# Designing a minibinder against an Algoriphagus PIN family protein

The target is the putative toxin-antitoxin system toxin component, PIN family, from an Algoriphagus species.

Target sequence: MVPPKFRVILDTNIWLSLLIRGGFPAIFELVEAKQIQILLSIELLDEFLEVAGRPKFQKYFSTTDRDSFLRFLLQKGELVNVNTKPSDCRDSKDNFLLGLAEDGKATHLLTGDHDLLVLNPFRETKILQISDFLKEFE

Starting binder: SDFIVRILKLFLKIQKLAAKSDDDDFDPELEEALRRLQRDGDPDDPEAMLEALEEIVDEFAKGKSKKGNPDIAKIIESLIDILIRLFKKFAQ

This is the structural model for those sequences.
Amino acid sequence: MVPPKFRVILDTNIWLSLLIRGGFPAIFELVEAKQIQILLSIELLDEFLEVAGRPKFQKYFSTTDRDSFLRFLLQKGELVNVNTKPSDCRDSKDNFLLGLAEDGKATHLLTGDHDLLVLNPFRETKILQISDFLKEFE
Amino acid sequence: SDFIVRILKLFLKIQKLAAKSDDDDFDPELEEALRRLQRDGDPDDPEAMLEALEEIVDEFAKGKSKKGNPDIAKIIESLIDILIRLFKKFAQ
Repeated sequence: MVPPKFRVILDTNIWLSLLIRGGFPAIFELVEAKQIQILLSIELLDEFLEVAGRPKFQKYFSTTDRDSFLRFLLQKGELVNVNTKPSDCRDSKDNFLLGLAEDGKATHLLTGDHDLLVLNPFRETKILQISDFLKEFE
Repeated sequence: SDFIVRILKLFLKIQKLAAKSDDDDFDPELEEALRRLQRDGDPDDPEAMLEALEEIVDEFAKGKSKKGNPDIAKIIESLIDILIRLFKKFAQ
């Protein structure tokens, strides 16, 4: 079995898109085919769970949907212990993603956040929109 | 949030233990302890359940004597089931 070449971080907004509308279904296929390895951190999961619990999102998915998605992440993702604390991003809350990228040896950080995108590449990590990344698999 | 972070740190320990296993030997003590916790754990005392689970994982992490290799996938699934159940109690 060949290990995945792509070690990929998806930001919280992408997780929400997957949960709410089934956006980017190709991601699930790539994970199941072991072509990408999803990277997680405690900070990323904590942020996702906090945001997913906000009242404005409760009308878009059930708690059963959220819990099933969390199970998927815990079963398929690699949870990385993050110790690196970069200060490169102006929004300090986004710097944990850069720490995860470094400590998790991420090949890609997928985001729509312009404050992160302007940092591309961050050391060994490409920072791209998910649609640009997915073109590699057409 | 402190409770959720403890759950996530415990899952990190479990993933690291699963990645380090080079042994196909079975350890029935770990599987039995998890089964008892799933059966007998008080659903109205999730703090006690988490403390029990932490103790079980810590004992597994200490490198118990070699026996038959447990089905690591089954152990991981059982642990995820317990963690999701605990998350539901606190996330409501």

Every structure and outcome here is computed, with effects inferred by comparing predicted interfaces rather than measured.

## The binder's helices and the target's nonpolar side chains

Can I order Q15I+E77D+F87V without worrying about losing binding?

Prediction: No, binding likely drops, so the starting design remains the current lead. Binder F87, in helix 4, rests against target L49, R66, D67 and L70, while Q15 and E77 contribute little. Valine may be too small to replace the ring, but the mutant cannot be placed reliably, so its contacts are unknown.

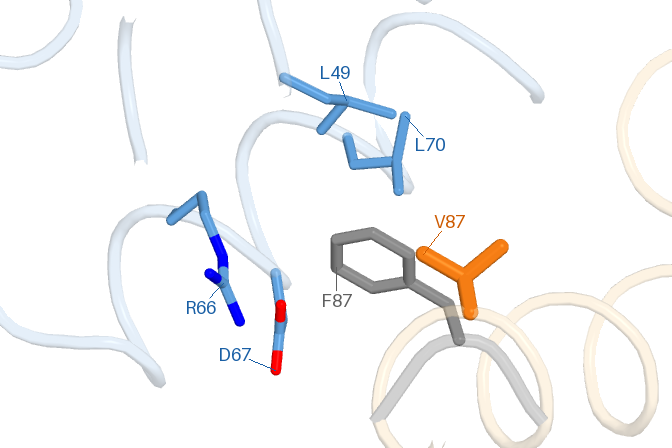
F87V on the earlier design's pose near target L49, R66, D67 and L70, with old side chains gray, new ones orange and target residues blue. Throughout, dashed lines are the polar contacts of just the one model drawn; some don't hold up in repeat predictions, and the text doesn't count them.

Does binding go up, down or stay flat after V5R+E77N+F87I?

Prediction: Up, and all three changes enter the current lead. In helix 1, R5 keeps valine's contact with target I42 and adds a salt bridge to D46. Binder N77 gains a hydrogen bond to target Q75, and K88 a salt bridge to D67. These polar links may outweigh the thinner packing of I87, which only grazes target L49 and L70.

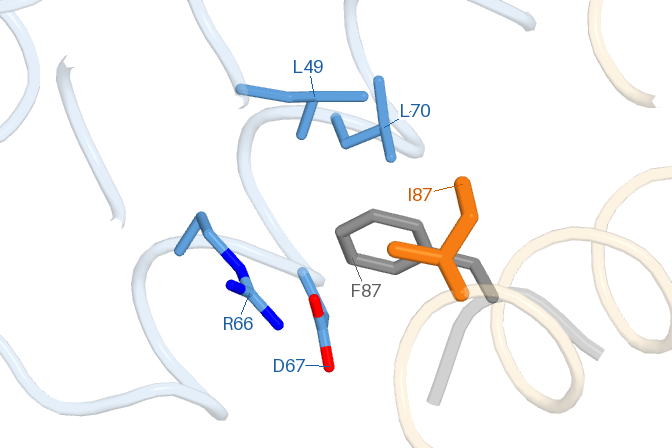
F87I beside target L49, R66, D67 and L70.

Would S1N+L12G+I80H hurt the binder's grip?

Prediction: Yes, it would weaken binding. The binder shifts position, losing the backbone hydrogen bond from S1 to target D46 and L12's packing against L79 and N81. Binder I80 lies against target R71, L74 and Q75, whereas histidine merely brushes N81. Removing two nonpolar anchors probably unseats the helices.

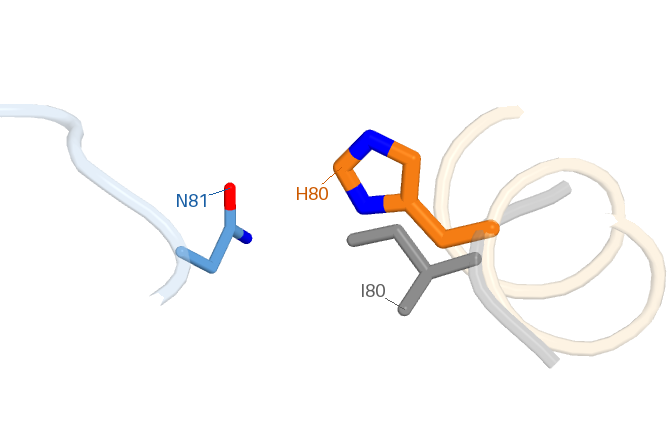
I80H near target N81, with the old binder laid onto the new pose.

How does binding fare with L8M+D81N+I84T?

Prediction: It is severely impaired, and no dependable complex emerges. In the current lead, L8 meets target I42 and L45, D81 pairs with target R71, and I84 lies against D67 and R71. Neutral asparagine cannot form that salt bridge and threonine offers less nonpolar surface, so either could contribute.

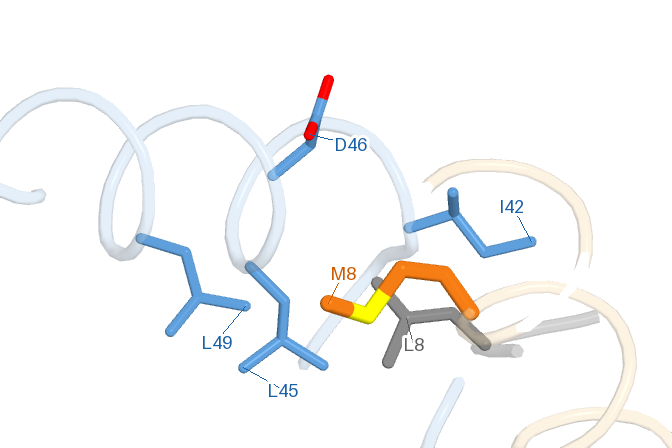
L8M on the earlier design's pose near target I42, L45, D46 and L49.

Is S1T+R5K+L12V safe to order?

Prediction: No, binding likely falls. Although still positive, K5 keeps neither arginine's salt bridge to target D46 nor its contact with I42, suggesting that reach and shape matter alongside charge. Binder T1 hardly meets target D46, and the shorter V12 retains L79 but loses N81.

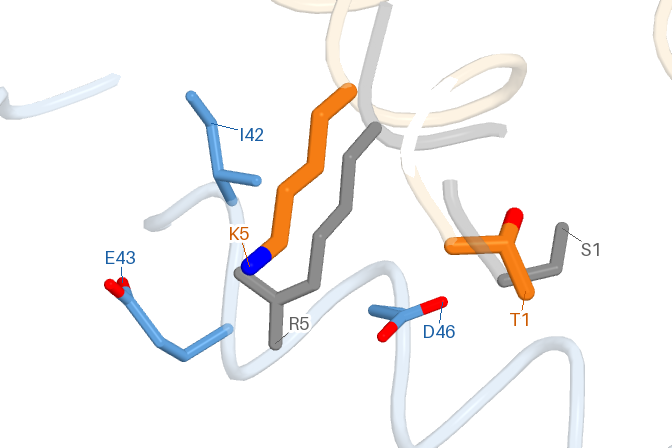
R5K and S1T beside target I42, E43 and D46.

Which way does binding move after K16Q+G68D+I84V?

Prediction: Down. Binder Q16 loosens lysine's contact with target N81, and loop position 68 stays clear of the target. V84 keeps target D67 and R71 and even adds L70, so the contacts do not clearly explain the decline.

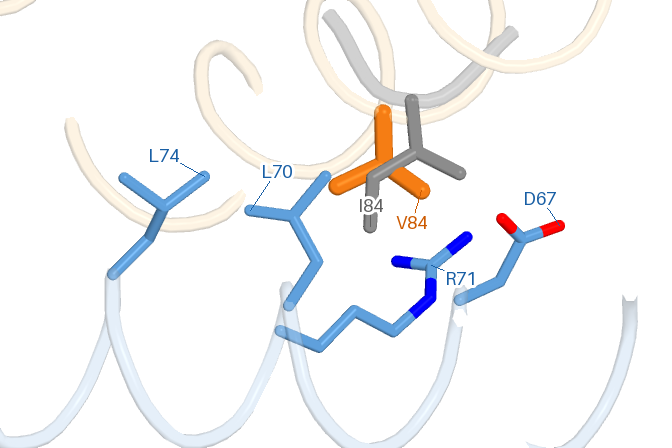
I84V beside target D67, L70, R71 and L74.

Would L12Y+G63A+I84V weaken the binder's hold?

Prediction: Yes, greatly, and its placement becomes uncertain. Tyrosine may be too bulky where L12 fits against target L79 and N81, or alanine may strain the binder's loop at position 63, away from the interface. I84V allows a defined complex in the previous mutant, making it a less likely sole cause.

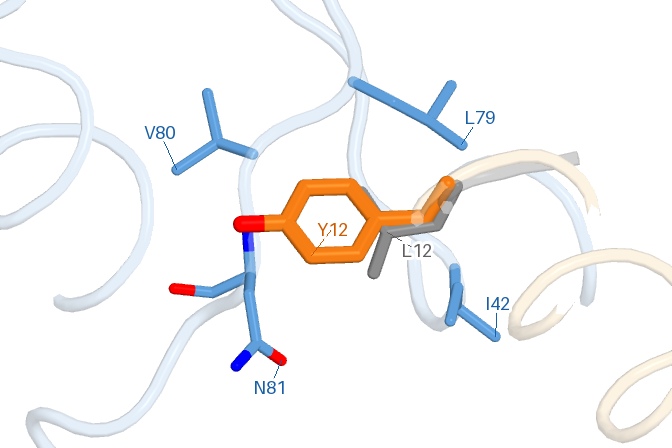
L12Y near target I42, L79, V80 and N81.

## Helix 1 opposite target L74 and L79

What happens to binding with F11L+D81N+A91D?

Prediction: It is heavily impaired, with no trustworthy arrangement of the chains. Binder F11 normally covers target L74 and L79, and leucine offers less surface. D81N again removes the charge facing target R71, while A91D puts an acid where alanine skims R66. Their effects cannot be separated.

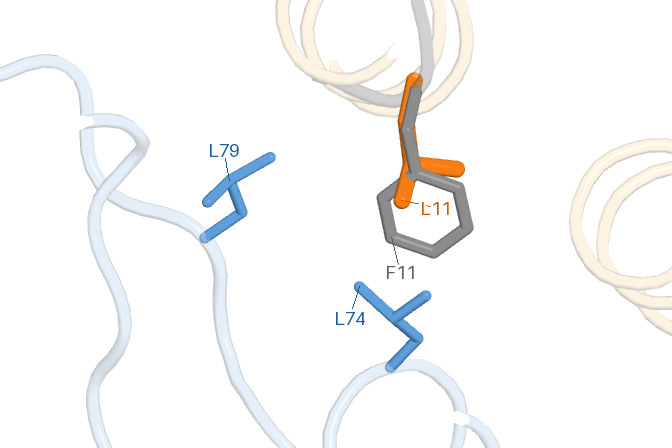
F11L near target L74 and L79.

Can I order F11V+Q15Y+I84D and expect to keep binding?

Prediction: No, binding likely drops sharply, and the docking is unresolved. Valine shrinks the side chain facing target L74 and L79, while tyrosine adds bulk where Q15 grazes them and G77. Binder D84 would put a negative charge beside target D67, plausibly trading packing for repulsion.

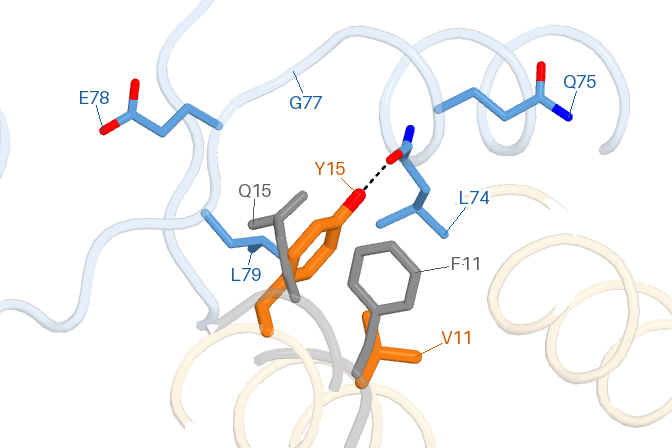
Q15Y and F11V near target L74, Q75, G77, E78 and L79.

Does L8Y+F11M+Q15V send binding up or down?

Prediction: Far down, leaving no reliable contacts to inspect. Tyrosine may crowd target I42 and L45, where binder L8 fits, and flexible methionine may cover target L74 and L79 less well than F11's ring. Valine at 15 also suits a helix less well than glutamine.

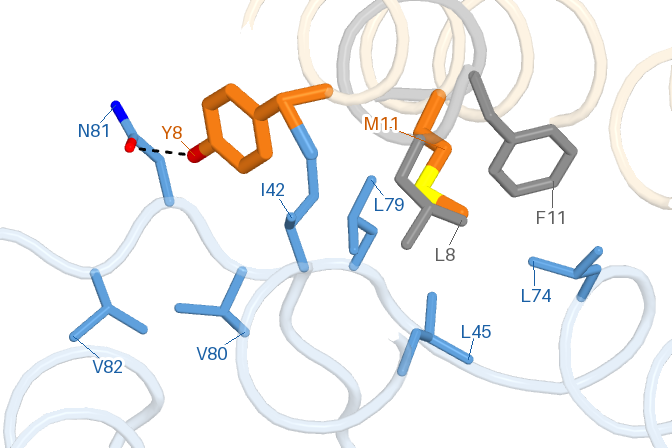
L8Y and F11M near target I42, L45, L74, L79, V80, N81 and V82.

Would Q15W+I84D+A91V cost the binder its grip?

Prediction: It would weaken binding greatly, and the complex is poorly defined. Binder Q15 and A91 make only glancing contacts, so the room for larger replacements is unclear. Both mutants carrying I84D fare very badly, consistent with an acid being unwelcome beside target D67, though neither isolates it.

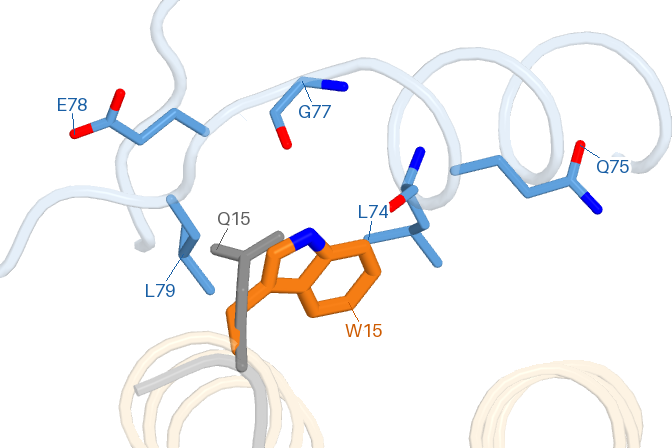
Q15W on the earlier design's pose near target L74, Q75, G77, E78 and L79.

What is the binding outcome of R5K+F11Y+D81T?

Prediction: Badly impaired binding, without a credible docked structure. Threonine cannot replace binder D81's salt bridge to target R71, and lysine has already missed target D46 in an earlier mutant. Losing a charge pair on each helix could explain this, though Y11 also brings a hydroxyl toward the target's leucines.

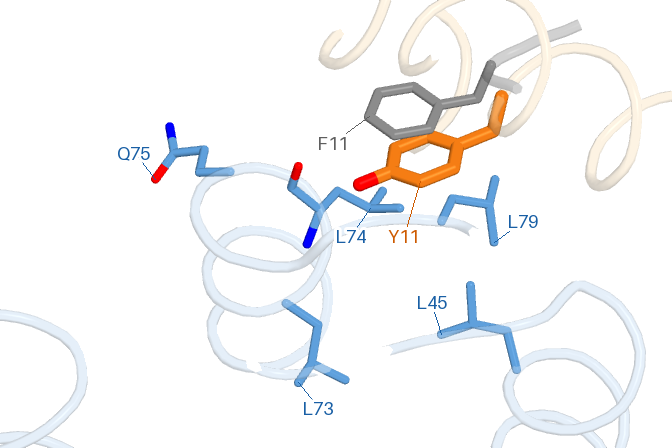
F11Y on the earlier design's pose near target L45, L73, L74, Q75 and L79.

Could I order F11Y+D81L+I84F without risking binding?

Prediction: No, binding likely declines, and the binder docks differently. F84 moves to target I42, L79, V80 and N81, while Y11 meets I42 and hydrogen-bonds to N81. Binder L81 has no lasting partner. The new contacts apparently do not repay the loss of the original fit, including the salt bridge to target R71.

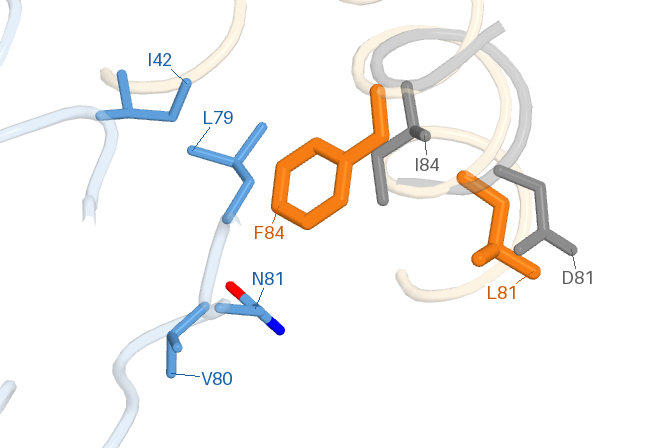
I84F and D81L with target I42, L79, V80 and N81, the old binder laid onto the new pose.

Is binding higher, lower or level after I4V+F11L+N77D?

Prediction: Lower. The shorter V4 only skims target L49, L11 keeps L74 but loses L79, and binder D77 gives up the hydrogen bond to target Q75. These small losses probably add up.

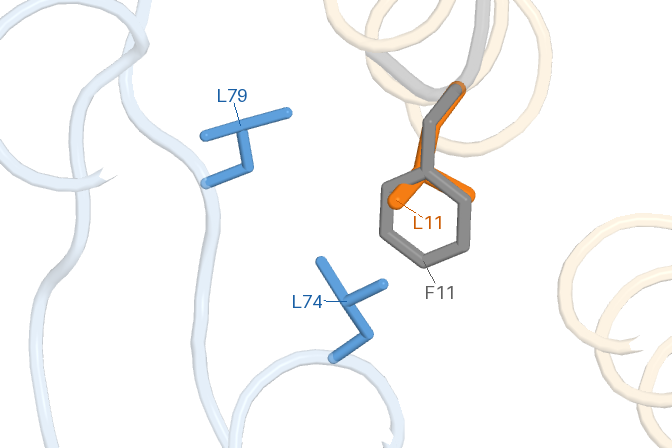
F11L beside target L74 and L79.

Would R5E+F11V+N77G harm the interaction?

Prediction: Yes, severely, and the binder finds no convincing position. E5 reverses the charge facing target D46, so repulsion is likely. Valine also strips bulk from opposite target L74 and L79, and glycine removes the side chain that bonds to Q75.

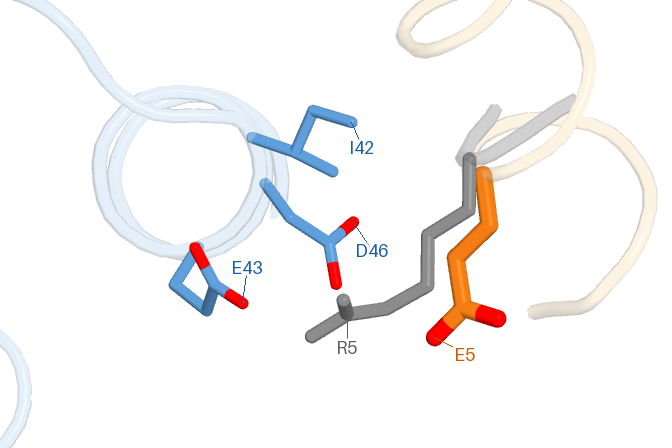
R5E on the earlier design's pose near target I42, E43 and D46.

How would you characterise binding with F11Y+K16Y+N77F?

Prediction: Impaired. Binder Y11 keeps both target leucines and adds a hydrogen bond to the L74 backbone, so tyrosine can fit here. However, Y16 loses target N81 and F77 cannot hydrogen-bond to Q75, which may outweigh that gain.

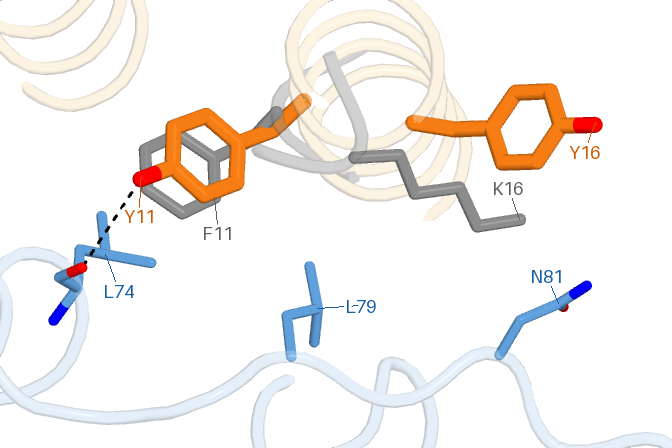
F11Y and K16Y near target L74, L79 and N81.

## The interface edge around target D46, R66 and D67

Can I order D27N+S78Q+A91L without sacrificing binding?

Prediction: Yes, binding should improve, and the current lead takes all three changes. Binder positions 27 and 78 make no persistent target contact before or after. L91 still brushes target R66 and now reaches L49, while I87 settles against L70. Better nonpolar coverage may help, but K88 loses its salt bridge to target D67, so the contacts explain the gain only partly.

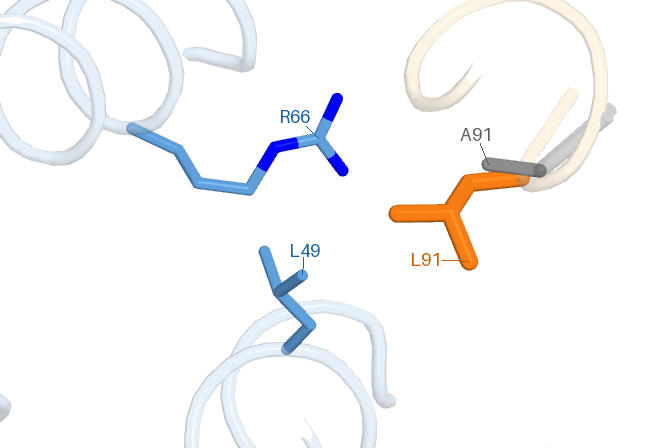
A91L beside target L49 and R66.

Does binding rise, fall or hold after S1R+K9S+K16L?

Prediction: It falls. Binder R1 gains a salt bridge to target D46 and contact with E50. Yet S9 largely gives up lysine's packing against target I42, and L16 loses a faint contact with N81. A charge pair at the mobile chain end may be worth less than that packing.

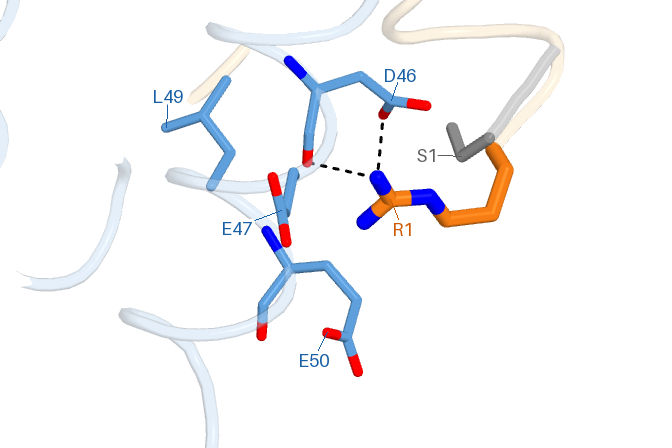
S1R beside target D46, E47, L49 and E50.

Would K9R+L83V+K88S loosen the binder's grip?

Prediction: No, it would improve it, and these changes join the current lead. R9 preserves the contact with target I42, and V83 begins to graze L74. S88 hydrogen-bonds to target D67, which lysine only brushes, while binder L91 closes against R66. The short serine may let this end of helix 4 sit more snugly.

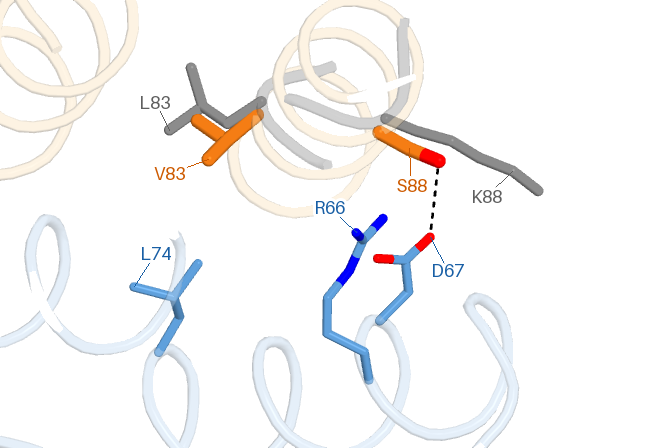
K88S and L83V near target R66, D67 and L74.

## What the target wants from a binder

The best design overall carries V5R+K9R+D27N+E77N+S78Q+L83V+F87I+K88S+A91L and is predicted to bind far better than the starting design.

Final binder: SDFIRRILRLFLKIQKLAAKSDDDDFNPELEEALRRLQRDGDPDDPEAMLEALEEIVDEFAKGKSKKGNPDIAKIINQLIDIVIRLISKFLQ

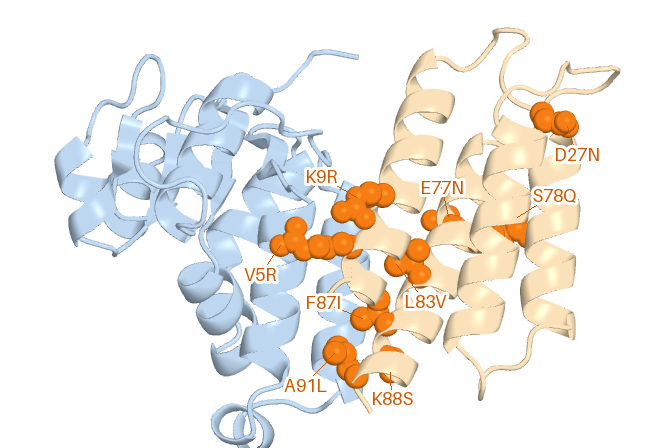
The final complex, with the target pale blue, the binder pale orange and side chains that differ from the start as orange spheres.

The predictions favor two helices with nonpolar contacts flanked by polar partners, although no change is tested alone. On helix 1, they favor aliphatic I4, L8 and L12 against target L49, I42/L45 and L79 respectively, with aromatic F11 against L74. Arginine suits position 5, where it covers target I42 and pairs with E43 and D46, and position 9 appears to need a long side chain over I42.

On helix 4, they favor isoleucines at 80, 84 and 87 along target L74, R71, L70 and L49, with L91 against R66. Binder D81 supplies the negative charge for target R71, and S88 a hydrogen bond to D67.

The predictions discourage acids at binder positions 5 and 84, lysine in place of R5, loss of the charge at 81, and shrinking F11 or L12. Large aromatics at 8, 12, 15 and 84 also appear only in mutants predicted to bind worse.